# Reading a Binder for the Ribonuclease P Protein, One Mutation at a Time

The surface covered here is strongly basic: a helix rich in arginine, with a tyrosine and a histidine beside it, neighboring strands, and a loop leading to a lysine. It belongs to the ribonuclease P protein component from Bacillota, which assists the enzyme's RNA subunit in maturing transfer RNA. The binder is a 90-residue helical minibinder.

Target sequence: MKKTYVIKQNHEFRRLYHRGKSVANRYLVLYCLKNRLGHNRLGLTVSAKYGCAVERNRAKRLFREAYRLHEAEFKPGFDFVLVARARMQGASCADVEKALLKAARDLHVVQDVKEGMNG

Starting binder sequence: MSESQRTLEAIRQSFRDFDERRESLSVEEQKEQLAVILKALFSLSKDEEDRRAVRRLLAMLEKVKSEEEVRRAFDAFGEIYANIAAAVED

Predicted starting complex, target first:
């Protein structure tokens, strides 16, 4: 399994927001930026106005699960940031997975060769 | 691309230009340029919570006196930008 590390630093998130390519859909915004680290990194953003702590934590878990299930399908060497949109409240795991993969395809960060473990 | 999305991209370019040049700018020049960018971002905000966050950061920025304080303010812009952008992207 490829290792994806966590983005924690505010300046790294800022770099994605300002310099990265992005696509928005119904549930999320996906930012991506090529790095030189030989591996992927993932950051998750759920605004305080999205909902209460339980709802925000669920959103983050949905993002982590969707990414984990499809991690091998992403091109290596990219930083990614996922931002939850309000409509993601109440979305199923399958809805978030589809939204993530659609955004990733639109950004051309999906490899041509295979599906995720459950695919 | 929508008019709001074009405006967001112009704001993103202004942040990139600032980031590339900030080490050559005085603290006062950095504050002035960030304030202009923040005011542009304020005009795109869709709700009072985002507008309040921008106002709070603008007020903080006026009181900044050191490069470390400017850097922290600049880092904080990222999340505010992301929240406003997520609301505009339709």
């Amino acid at each position: 399994m490829k290792k994806t590390y966590v983005i924690k630093q505010n300046h790294e998130f800022r770099r994605l927001y300002h310099r990265g390519k992005s696509v928005a859909n119904r549930y999320l915004v996906l930012y991506c930026l090529k790095n030189r680290l030989g591996h992927n990194r993932l950051g998750l953003t759920v605004s305080a106005k999205y909902g209460c702590a339980v709802e925000r934590n669920r959103a983050k878990r949905l993002f982590r699960e969707a990414y984990r299930l499809h991690e091998a399908e992403f091109k290596p060497g990219f930083d990614f940031v996922l931002v939850a949109r309000a409509r993601m409240q109440g979305a199923s795991c399958a809805d978030v997975e589809k939204a993530l993969l659609k955004a990733a395809r639109d950004l051309h960060v999906v490899q041509d060769v295979k599906e995720g473990m459950n695919g | 691309m929508s008019e709001s999305q074009r405006t967001l991209e112009a704001i993103r370019q202004s942040f990139r230009d600032f980031d590339e040049r900030r080490e050559s700018l005085s603290v006062e020049e950095q504050k002035e340029q960030l304030a202009v960018i923040l005011k542009a971002l304020f005009s795109l905000s869709k709700d009072e919570e985002d507008r309040r966050a921008v106002r709070r950061l603008l007020a903080m920025l006026e009181k900044v006196k050191s490069e470390e304080e400017v850097r922290r303010a600049f880092d904080a812009f990222g999340e505010i930008y992301a929240n406003i952008a997520a609301a505009v992207e339709d």

The structures and the binding outcomes below are all computed predictions; none has been measured.

In the starting model, the binder's helices 1 and 4 cover the target helix holding R14, Y17, H18 and R19. On helix 1, binder R12 and R16 hydrogen-bond to target backbone, F15 lies against H18, and D19 and E20 form salt bridges with target arginines. On helix 4, F74, D75, Y81 and A82 cover the same helix, while N83 rests on target S47. Binder D47 and D50 both pair with target K49, and E89 lies near target A24. This design is the first baseline. Each variant is compared with the current baseline and replaces it only if it is predicted to bind better.

## 1. R16K

Q: Binder R16 sits in helix 1, facing the target helix. What happens when arginine becomes lysine, another positively charged residue?

A: The mutation is predicted to weaken binding. R16 hydrogen-bonds to the backbone of target H18 and lies against H18 and R19; K16 only grazes H18. Since the charge is unchanged, the likely loss is arginine's larger, hydrogen-bonding head group. The baseline stays as it was.

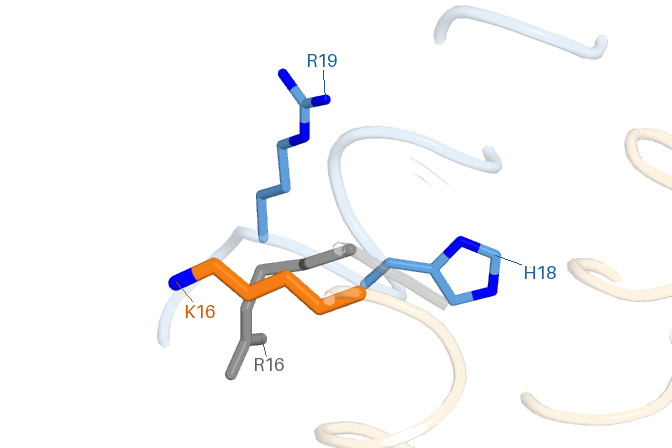
Close-up of R16K, with the old side chain gray, the new one orange and target residues H18 and R19 blue. Each close-up shows one of several predicted models, with close polar atoms joined by dashes; the text counts only contacts that most of the models share.

## 2. N83K

Q: Binder N83 lies in helix 4, near the target's loop. How does a longer, positively charged lysine fare there?

A: It is predicted to be very harmful. N83 rests against target S47, but the variant's modelled placement is too uncertain for its contacts to be read. A plausible reason is the added positive charge on an already basic surface. The starting design remains the baseline.

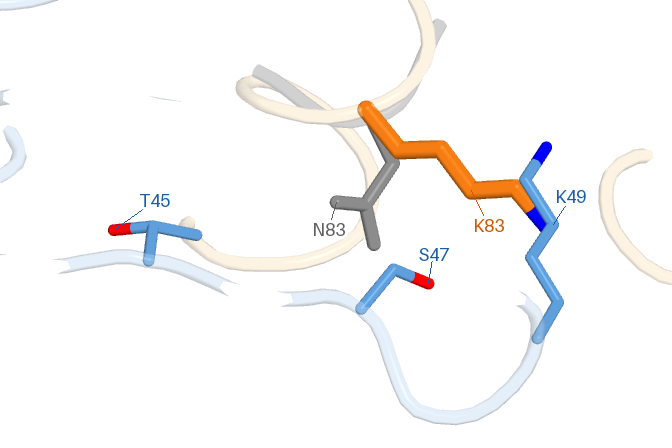
Close-up of N83K, the variant laid onto the earlier design's pose, with target residues T45, S47 and K49.

## 3. D47E

Q: Binder D47 is in a loop just before helix 3. Does glutamate, with the same charge and a slightly longer side chain, serve as well?

A: No, this mutation is predicted to weaken binding. Yet the salt bridge with target K49 survives it. The recorded change is elsewhere, where binder D75 no longer touches target H11. The contacts at position 47 don't explain the result, and the baseline is kept.

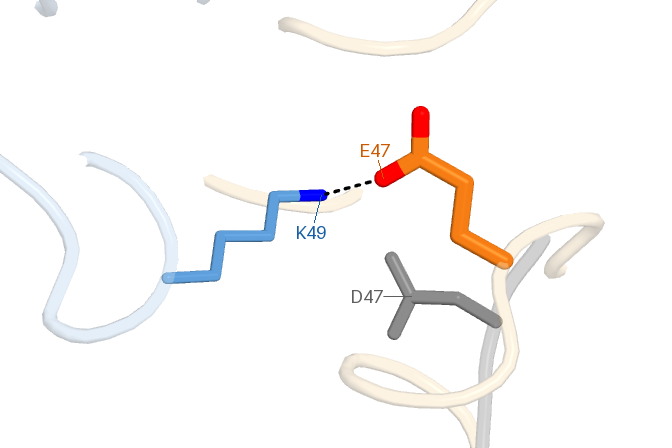
Close-up of D47E, with target residue K49.

## 4. R12L

Q: Binder R12 is in helix 1, one turn before R16. What if its charged side chain becomes leucine, which is greasy and uncharged?

A: Binding is predicted to weaken greatly. R12 hydrogen-bonds to the backbone of target Y17, H18 and G20, and leucine's side chain cannot form such bonds, which probably matters here. The variant's pose is too uncertain to show what L12 does instead. The baseline does not change.

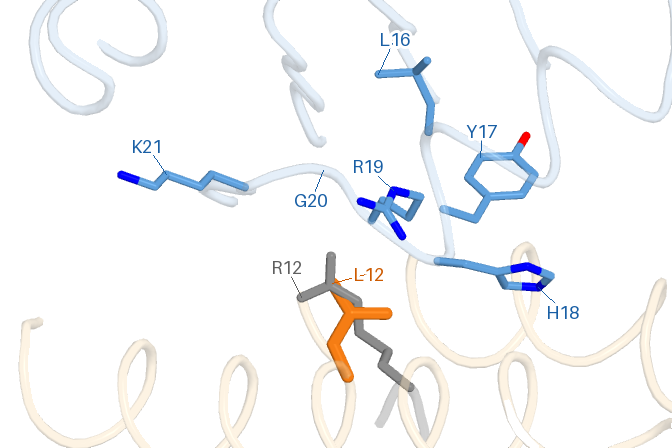
Close-up of R12L, with target residues L16, Y17, H18, R19, G20 and K21.

## 5. A87D

Q: Binder A87 sits late in helix 4, with no regular contact to the target. What does an aspartate do there?

A: It is predicted to strengthen binding by a large margin. D87 forms a salt bridge with target K49, and opposite charges meeting is the likely benefit. Other contacts shift too: binder F15 now also reaches target R14 and Y17, while D19 loses its salt bridge with R19 and Y81 leaves H18. The A87D design becomes the baseline.

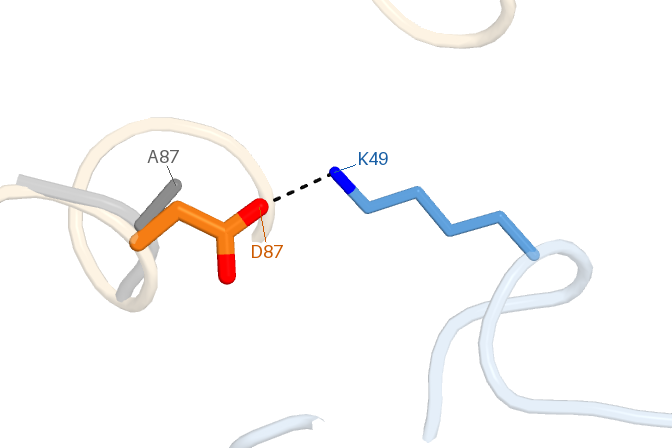
Close-up of A87D, with target residue K49.

## 6. L8Y, F15W and D19G

Q: Three mutations arrive together in helix 1: L8 becomes tyrosine, F15 becomes tryptophan, and D19 becomes glycine. How does the set perform?

A: Together they are predicted to be very harmful. Position 8 has no regular target contact before or after. W15 keeps Y17 and H18 but loses R14. D19 pairs with target R14 and hydrogen-bonds to H18, whereas G19 merely grazes H18. Losing an acid beside a basic helix may contribute, but the set cannot be split into separate effects. The A87D design remains the baseline.

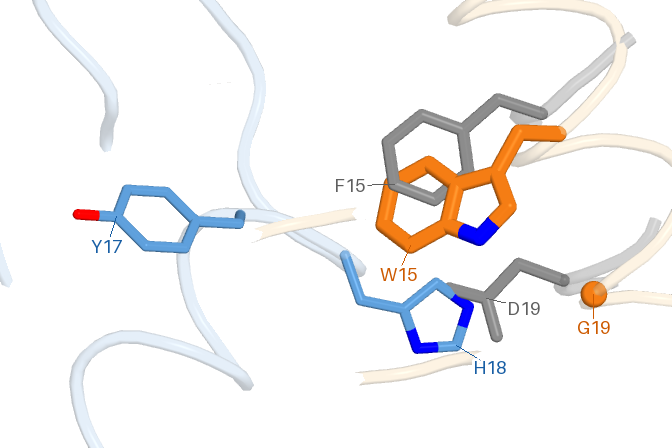
Close-up of F15W and D19G, the old binder laid onto the new pose, with target residues Y17 and H18.

## 7. R16Q, D47W and A85M

Q: Another set spans three regions: R16Q in helix 1, D47W in the loop and A85M in helix 4. Can the interface take all three?

A: The combination is predicted to weaken binding greatly. In the baseline, R16 holds the backbone of target H18, D47 pairs with K49, and A85 lightly touches Y31. The variant has no reliable modelled pose, so none of the new contacts can be read. Two charged side chains are lost, a possible cause, though no single mutation can be blamed. The baseline carries on unchanged.

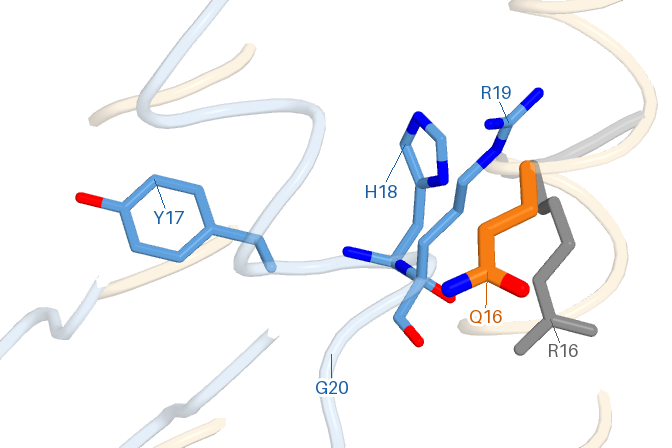
Close-up of R16Q, the variant laid onto the earlier design's pose, with target residues Y17, H18, R19 and G20.

## 8. E49F

Q: Binder E49 begins helix 3, close to the target's lysine. What if this acid becomes phenylalanine?

A: The mutation is predicted to be helpful. E49 already lies against target K49, but no salt bridge is seen there. F49 covers both A48 and K49, so a broad aromatic ring probably gains more contact than the acid did. E49F joins A87D in the new baseline.

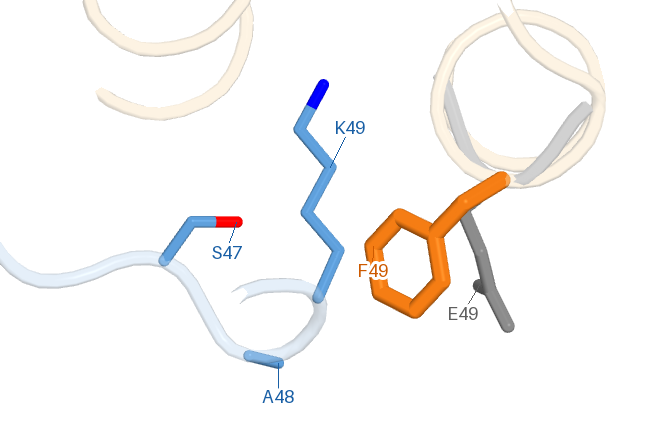
Close-up of E49F, with target residues S47, A48 and K49.

## 9. N83F

Q: Back in helix 4, binder N83 is replaced by phenylalanine. Does a large aromatic side chain suit this spot?

A: It is predicted to weaken binding. In this baseline, N83 both touches target S47 and hydrogen-bonds to it. F83 spreads over T45, V46 and S47 but gives up that bond, since its side chain has no polar group. Binder F15 also loses R14 and Y17. The extra local contact does not seem to compensate, and the baseline stands.

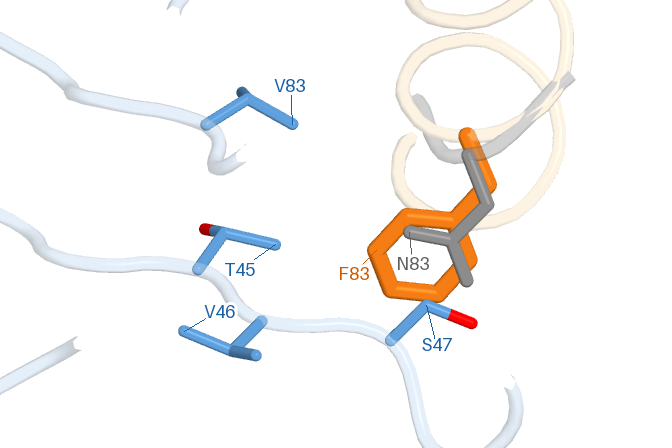
Close-up of N83F, with target residues T45, V46, S47 and V83.

## 10. R71M

Q: Binder R71 lies in helix 4 and makes no regular contact with the target. What follows if it becomes methionine?

A: Binding is predicted to weaken greatly. M71 only brushes target R14, so the local contacts do not explain so large a drop. Elsewhere, F15 loses R14 and Y17 and R12 moves off H18, while D19 regains its salt bridge with R19. Whether those shifts cause the loss is unclear. R71 stays in the baseline.

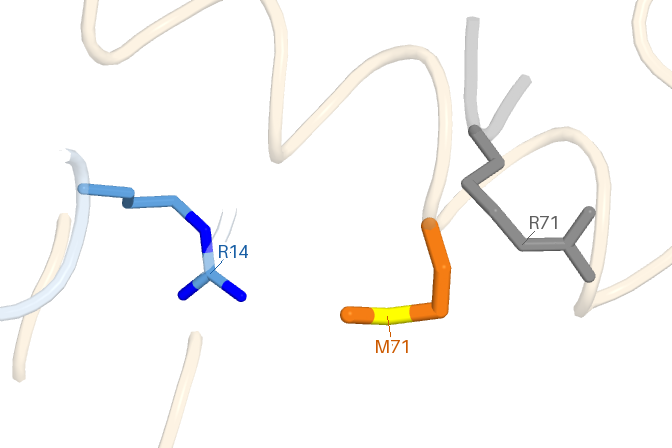
Close-up of R71M, with target residue R14.

## 11. F15S

Q: Binder F15 sits in the middle of helix 1's contact face. What does small, polar serine do in its place?

A: This is predicted to be a very harmful mutation. F15 lies against target R14, Y17 and H18; S15 keeps only H18, to which it hydrogen-bonds. The new bond apparently cannot make up for the lost aromatic bulk, even though binder F77 and Y81 now touch H18. The baseline keeps F15.

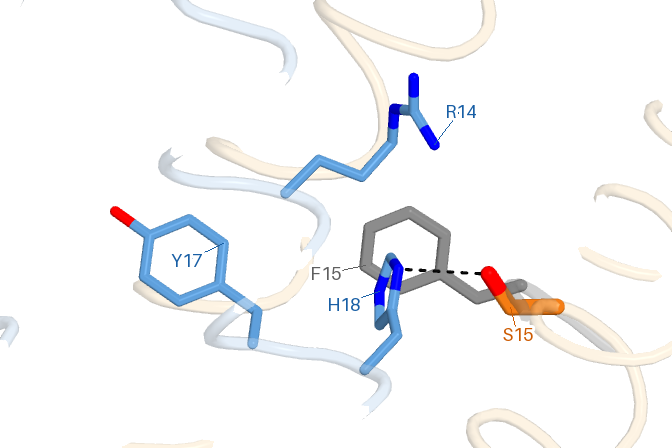
Close-up of F15S, with target residues R14, Y17 and H18.

## 12. R12L

Q: The same leucine mutation at binder position 12 is now tried in the improved baseline. Does the new background change its effect?

A: Again it is predicted to weaken binding greatly. R12 hydrogen-bonds to the backbone of target H18 and rests on its side chain, while L12 only skims Y17 and H18. R16 gains a hydrogen bond to the backbone of G20, yet F15 loses R14 and Y17. As before, the missing polar, charged group is the likely problem. The baseline is untouched.

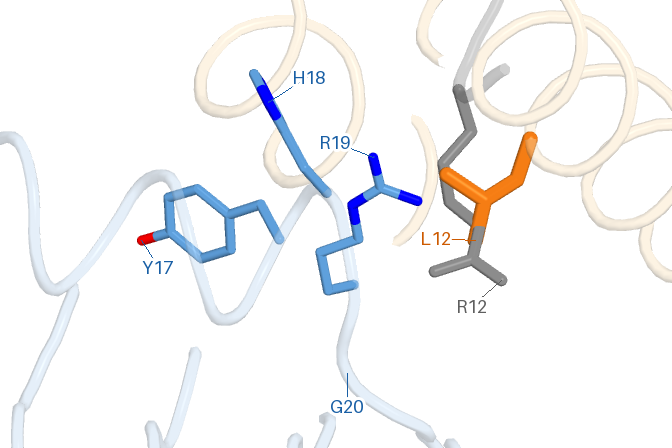
Close-up of R12L, with target residues Y17, H18, R19 and G20.

## 13. N83Y

Q: Tyrosine is aromatic like phenylalanine but carries a hydroxyl group. How does it do at binder position 83?

A: It is predicted to be very harmful. Y83 touches target T45 and S47, but the hydrogen bond N83 makes to S47 is gone. F15 again loses R14 and Y17. A large ring seems a poor substitute for a small polar side chain here, hydroxyl or not. N83 remains in the baseline.

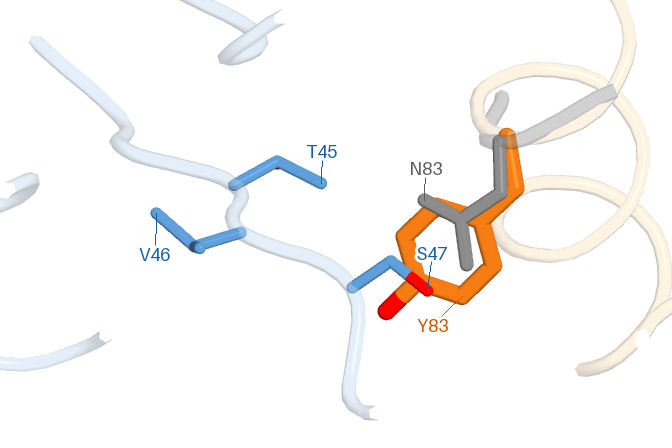
Close-up of N83Y, with target residues T45, V46 and S47.

## 14. D47S, D75N and E89M

Q: Three acids are replaced at once: D47 by serine in the loop, D75 by asparagine in helix 4, and E89 by methionine near the binder's end. What is the combined effect?

A: The set is predicted to strengthen binding. S47 hardly meets target K49, so that salt bridge is lost. N75 stays against N10 and exchanges a salt bridge with R14 for a hydrogen bond. E89 pairs with target R85 and R87, whereas M89 covers A24, V29 and Y31, and its backbone hydrogen-bonds to R85. Methionine's greasy contact may help, but the trial cannot assign credit. All three mutations enter the baseline.

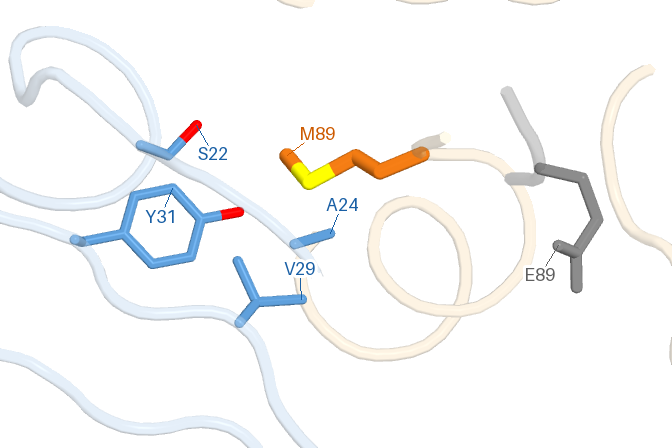
Close-up of E89M, the old binder laid onto the new pose, with target residues S22, A24, V29 and Y31.

## 15. F49A

Q: Binder F49, at the start of helix 3, is cut back to alanine. How much does the ring matter?

A: The mutation is predicted to weaken binding. F49 covers target A48 and K49, while A49 has only slight contact with K49. R12 gains hydrogen bonds to the backbone of Y17 and G20, but these do not rescue the variant. The lost aromatic surface is the likely reason, and F49 stays in the baseline.

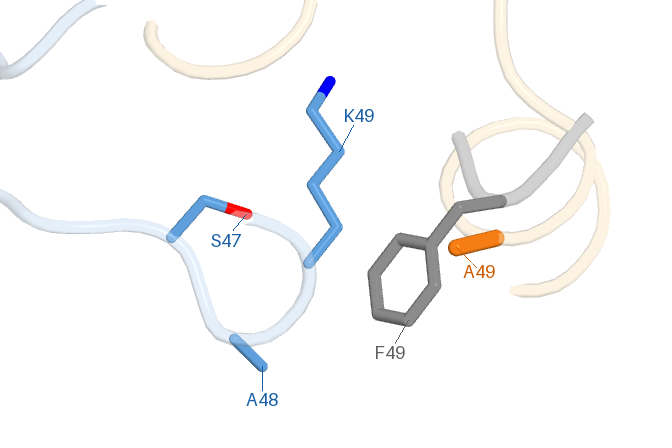
Close-up of F49A, with target residues S47, A48 and K49.

## 16. N83R

Q: Arginine now takes binder position 83, bringing length, charge and hydrogen-bonding ability. Does that combination suit helix 4 here?

A: It is predicted to be harmful. R83 touches target S47 and K49, but N83's hydrogen bond to S47 disappears. Placing a positive charge beside a lysine is probably unfavorable. F15 also loses R14 and Y17, despite new R12 hydrogen bonds to the backbone of Y17 and G20. The baseline holds.

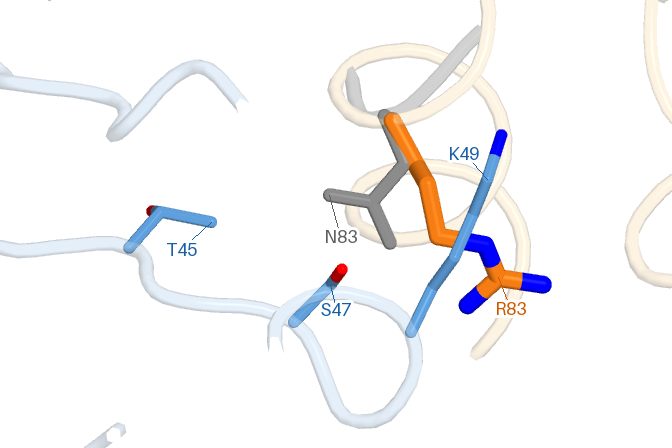
Close-up of N83R, with target residues T45, S47 and K49.

## 17. R12E, A85L and A86I

Q: This set reverses the charge at position 12 in helix 1 and enlarges two helix 4 alanines, A85 to leucine and A86 to isoleucine. What comes of it?

A: Together the mutations are predicted to weaken binding greatly. In the baseline, R12 holds the backbone of target H18, A85 just meets Y31, and the backbone of A86 hydrogen-bonds to R85. No trustworthy pose shows what replaces them. Losing R12 may matter, but the trial does not separate it from the bulkier residues. The baseline is retained.

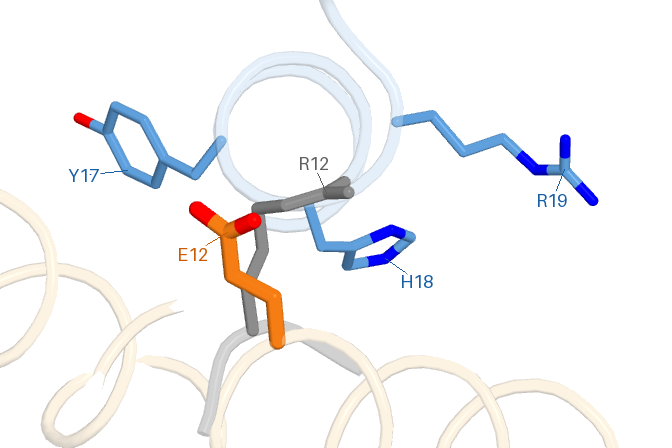
Close-up of R12E, the variant laid onto the earlier design's pose, with target residues Y17, H18 and R19.

## 18. E20Y, F74D and A82N

Q: The next set changes E20 to tyrosine in helix 1, and F74 to aspartate and A82 to asparagine in helix 4. How does the interface respond?

A: The set is predicted to be very harmful. Baseline E20 pairs with target R19, F74 lies against R14, and A82 meets Y17. The variant's placement is unreliable, so its contacts explain little. Removing an acid and an aromatic ring from this surface could both hurt, but their shares are unknown. The baseline is unchanged.

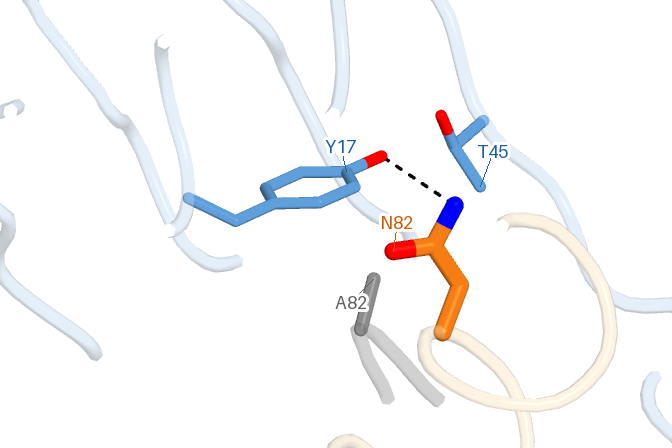
Close-up of A82N, with target residues Y17 and T45.

## The best design

The overall best is the baseline set by the D47S, D75N and E89M variant, which also carries A87D and E49F. It is predicted to bind far more strongly than the starting design.

Final binder sequence: MSESQRTLEAIRQSFRDFDERRESLSVEEQKEQLAVILKALFSLSKSEFDRRAVRRLLAMLEKVKSEEEVRRAFNAFGEIYANIAADVMD

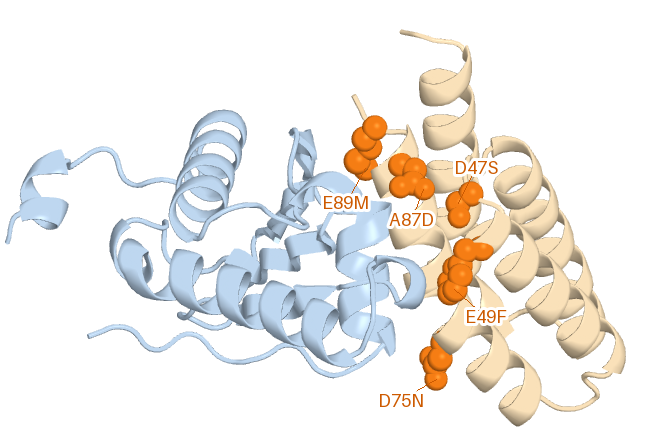
The whole final complex, with the target pale blue, the binder pale orange, and the side chains that differ from the start shown as orange spheres.

## What this target wants from a binder

Around target Y17 and H18, the predictions favor arginine at binder position 12: leucine fails in two backgrounds, and glutamate fails within a set. They also favor arginine at 16, where even lysine is worse. The shared feature is a side chain that hydrogen-bonds to the target's backbone. Between these two, position 15 favors phenylalanine. Serine is clearly worse, while tryptophan appears only in a failed set.

Target K49 favors a mixed welcome: an acid at 87 and an aromatic ring at 49, each supported by a single-mutation trial. D50 also pairs with K49, though it is never varied. At position 47, an acid is not essential, since serine belongs to a successful set, but glutamate is worse than aspartate in the starting design.

Position 83 favors asparagine, small and polar, beside target S47. Lysine, arginine, phenylalanine and tyrosine are all predicted to be worse, so touching more of the target is not enough. Near A24, V29 and Y31, a greasy methionine at 89 looks promising, but its share of the gain is unproven.

The predictions favor keeping R71, for reasons the contacts do not reveal. They also advise caution with changes to D19, E20, F74 and A82, and with larger residues at 85 and 86, though these are tested only in sets. Above all, they favor acids that meet the target's basic side chains, arginines that reach its backbone, and aromatic rings where they have shown a benefit, not simply wherever there is room.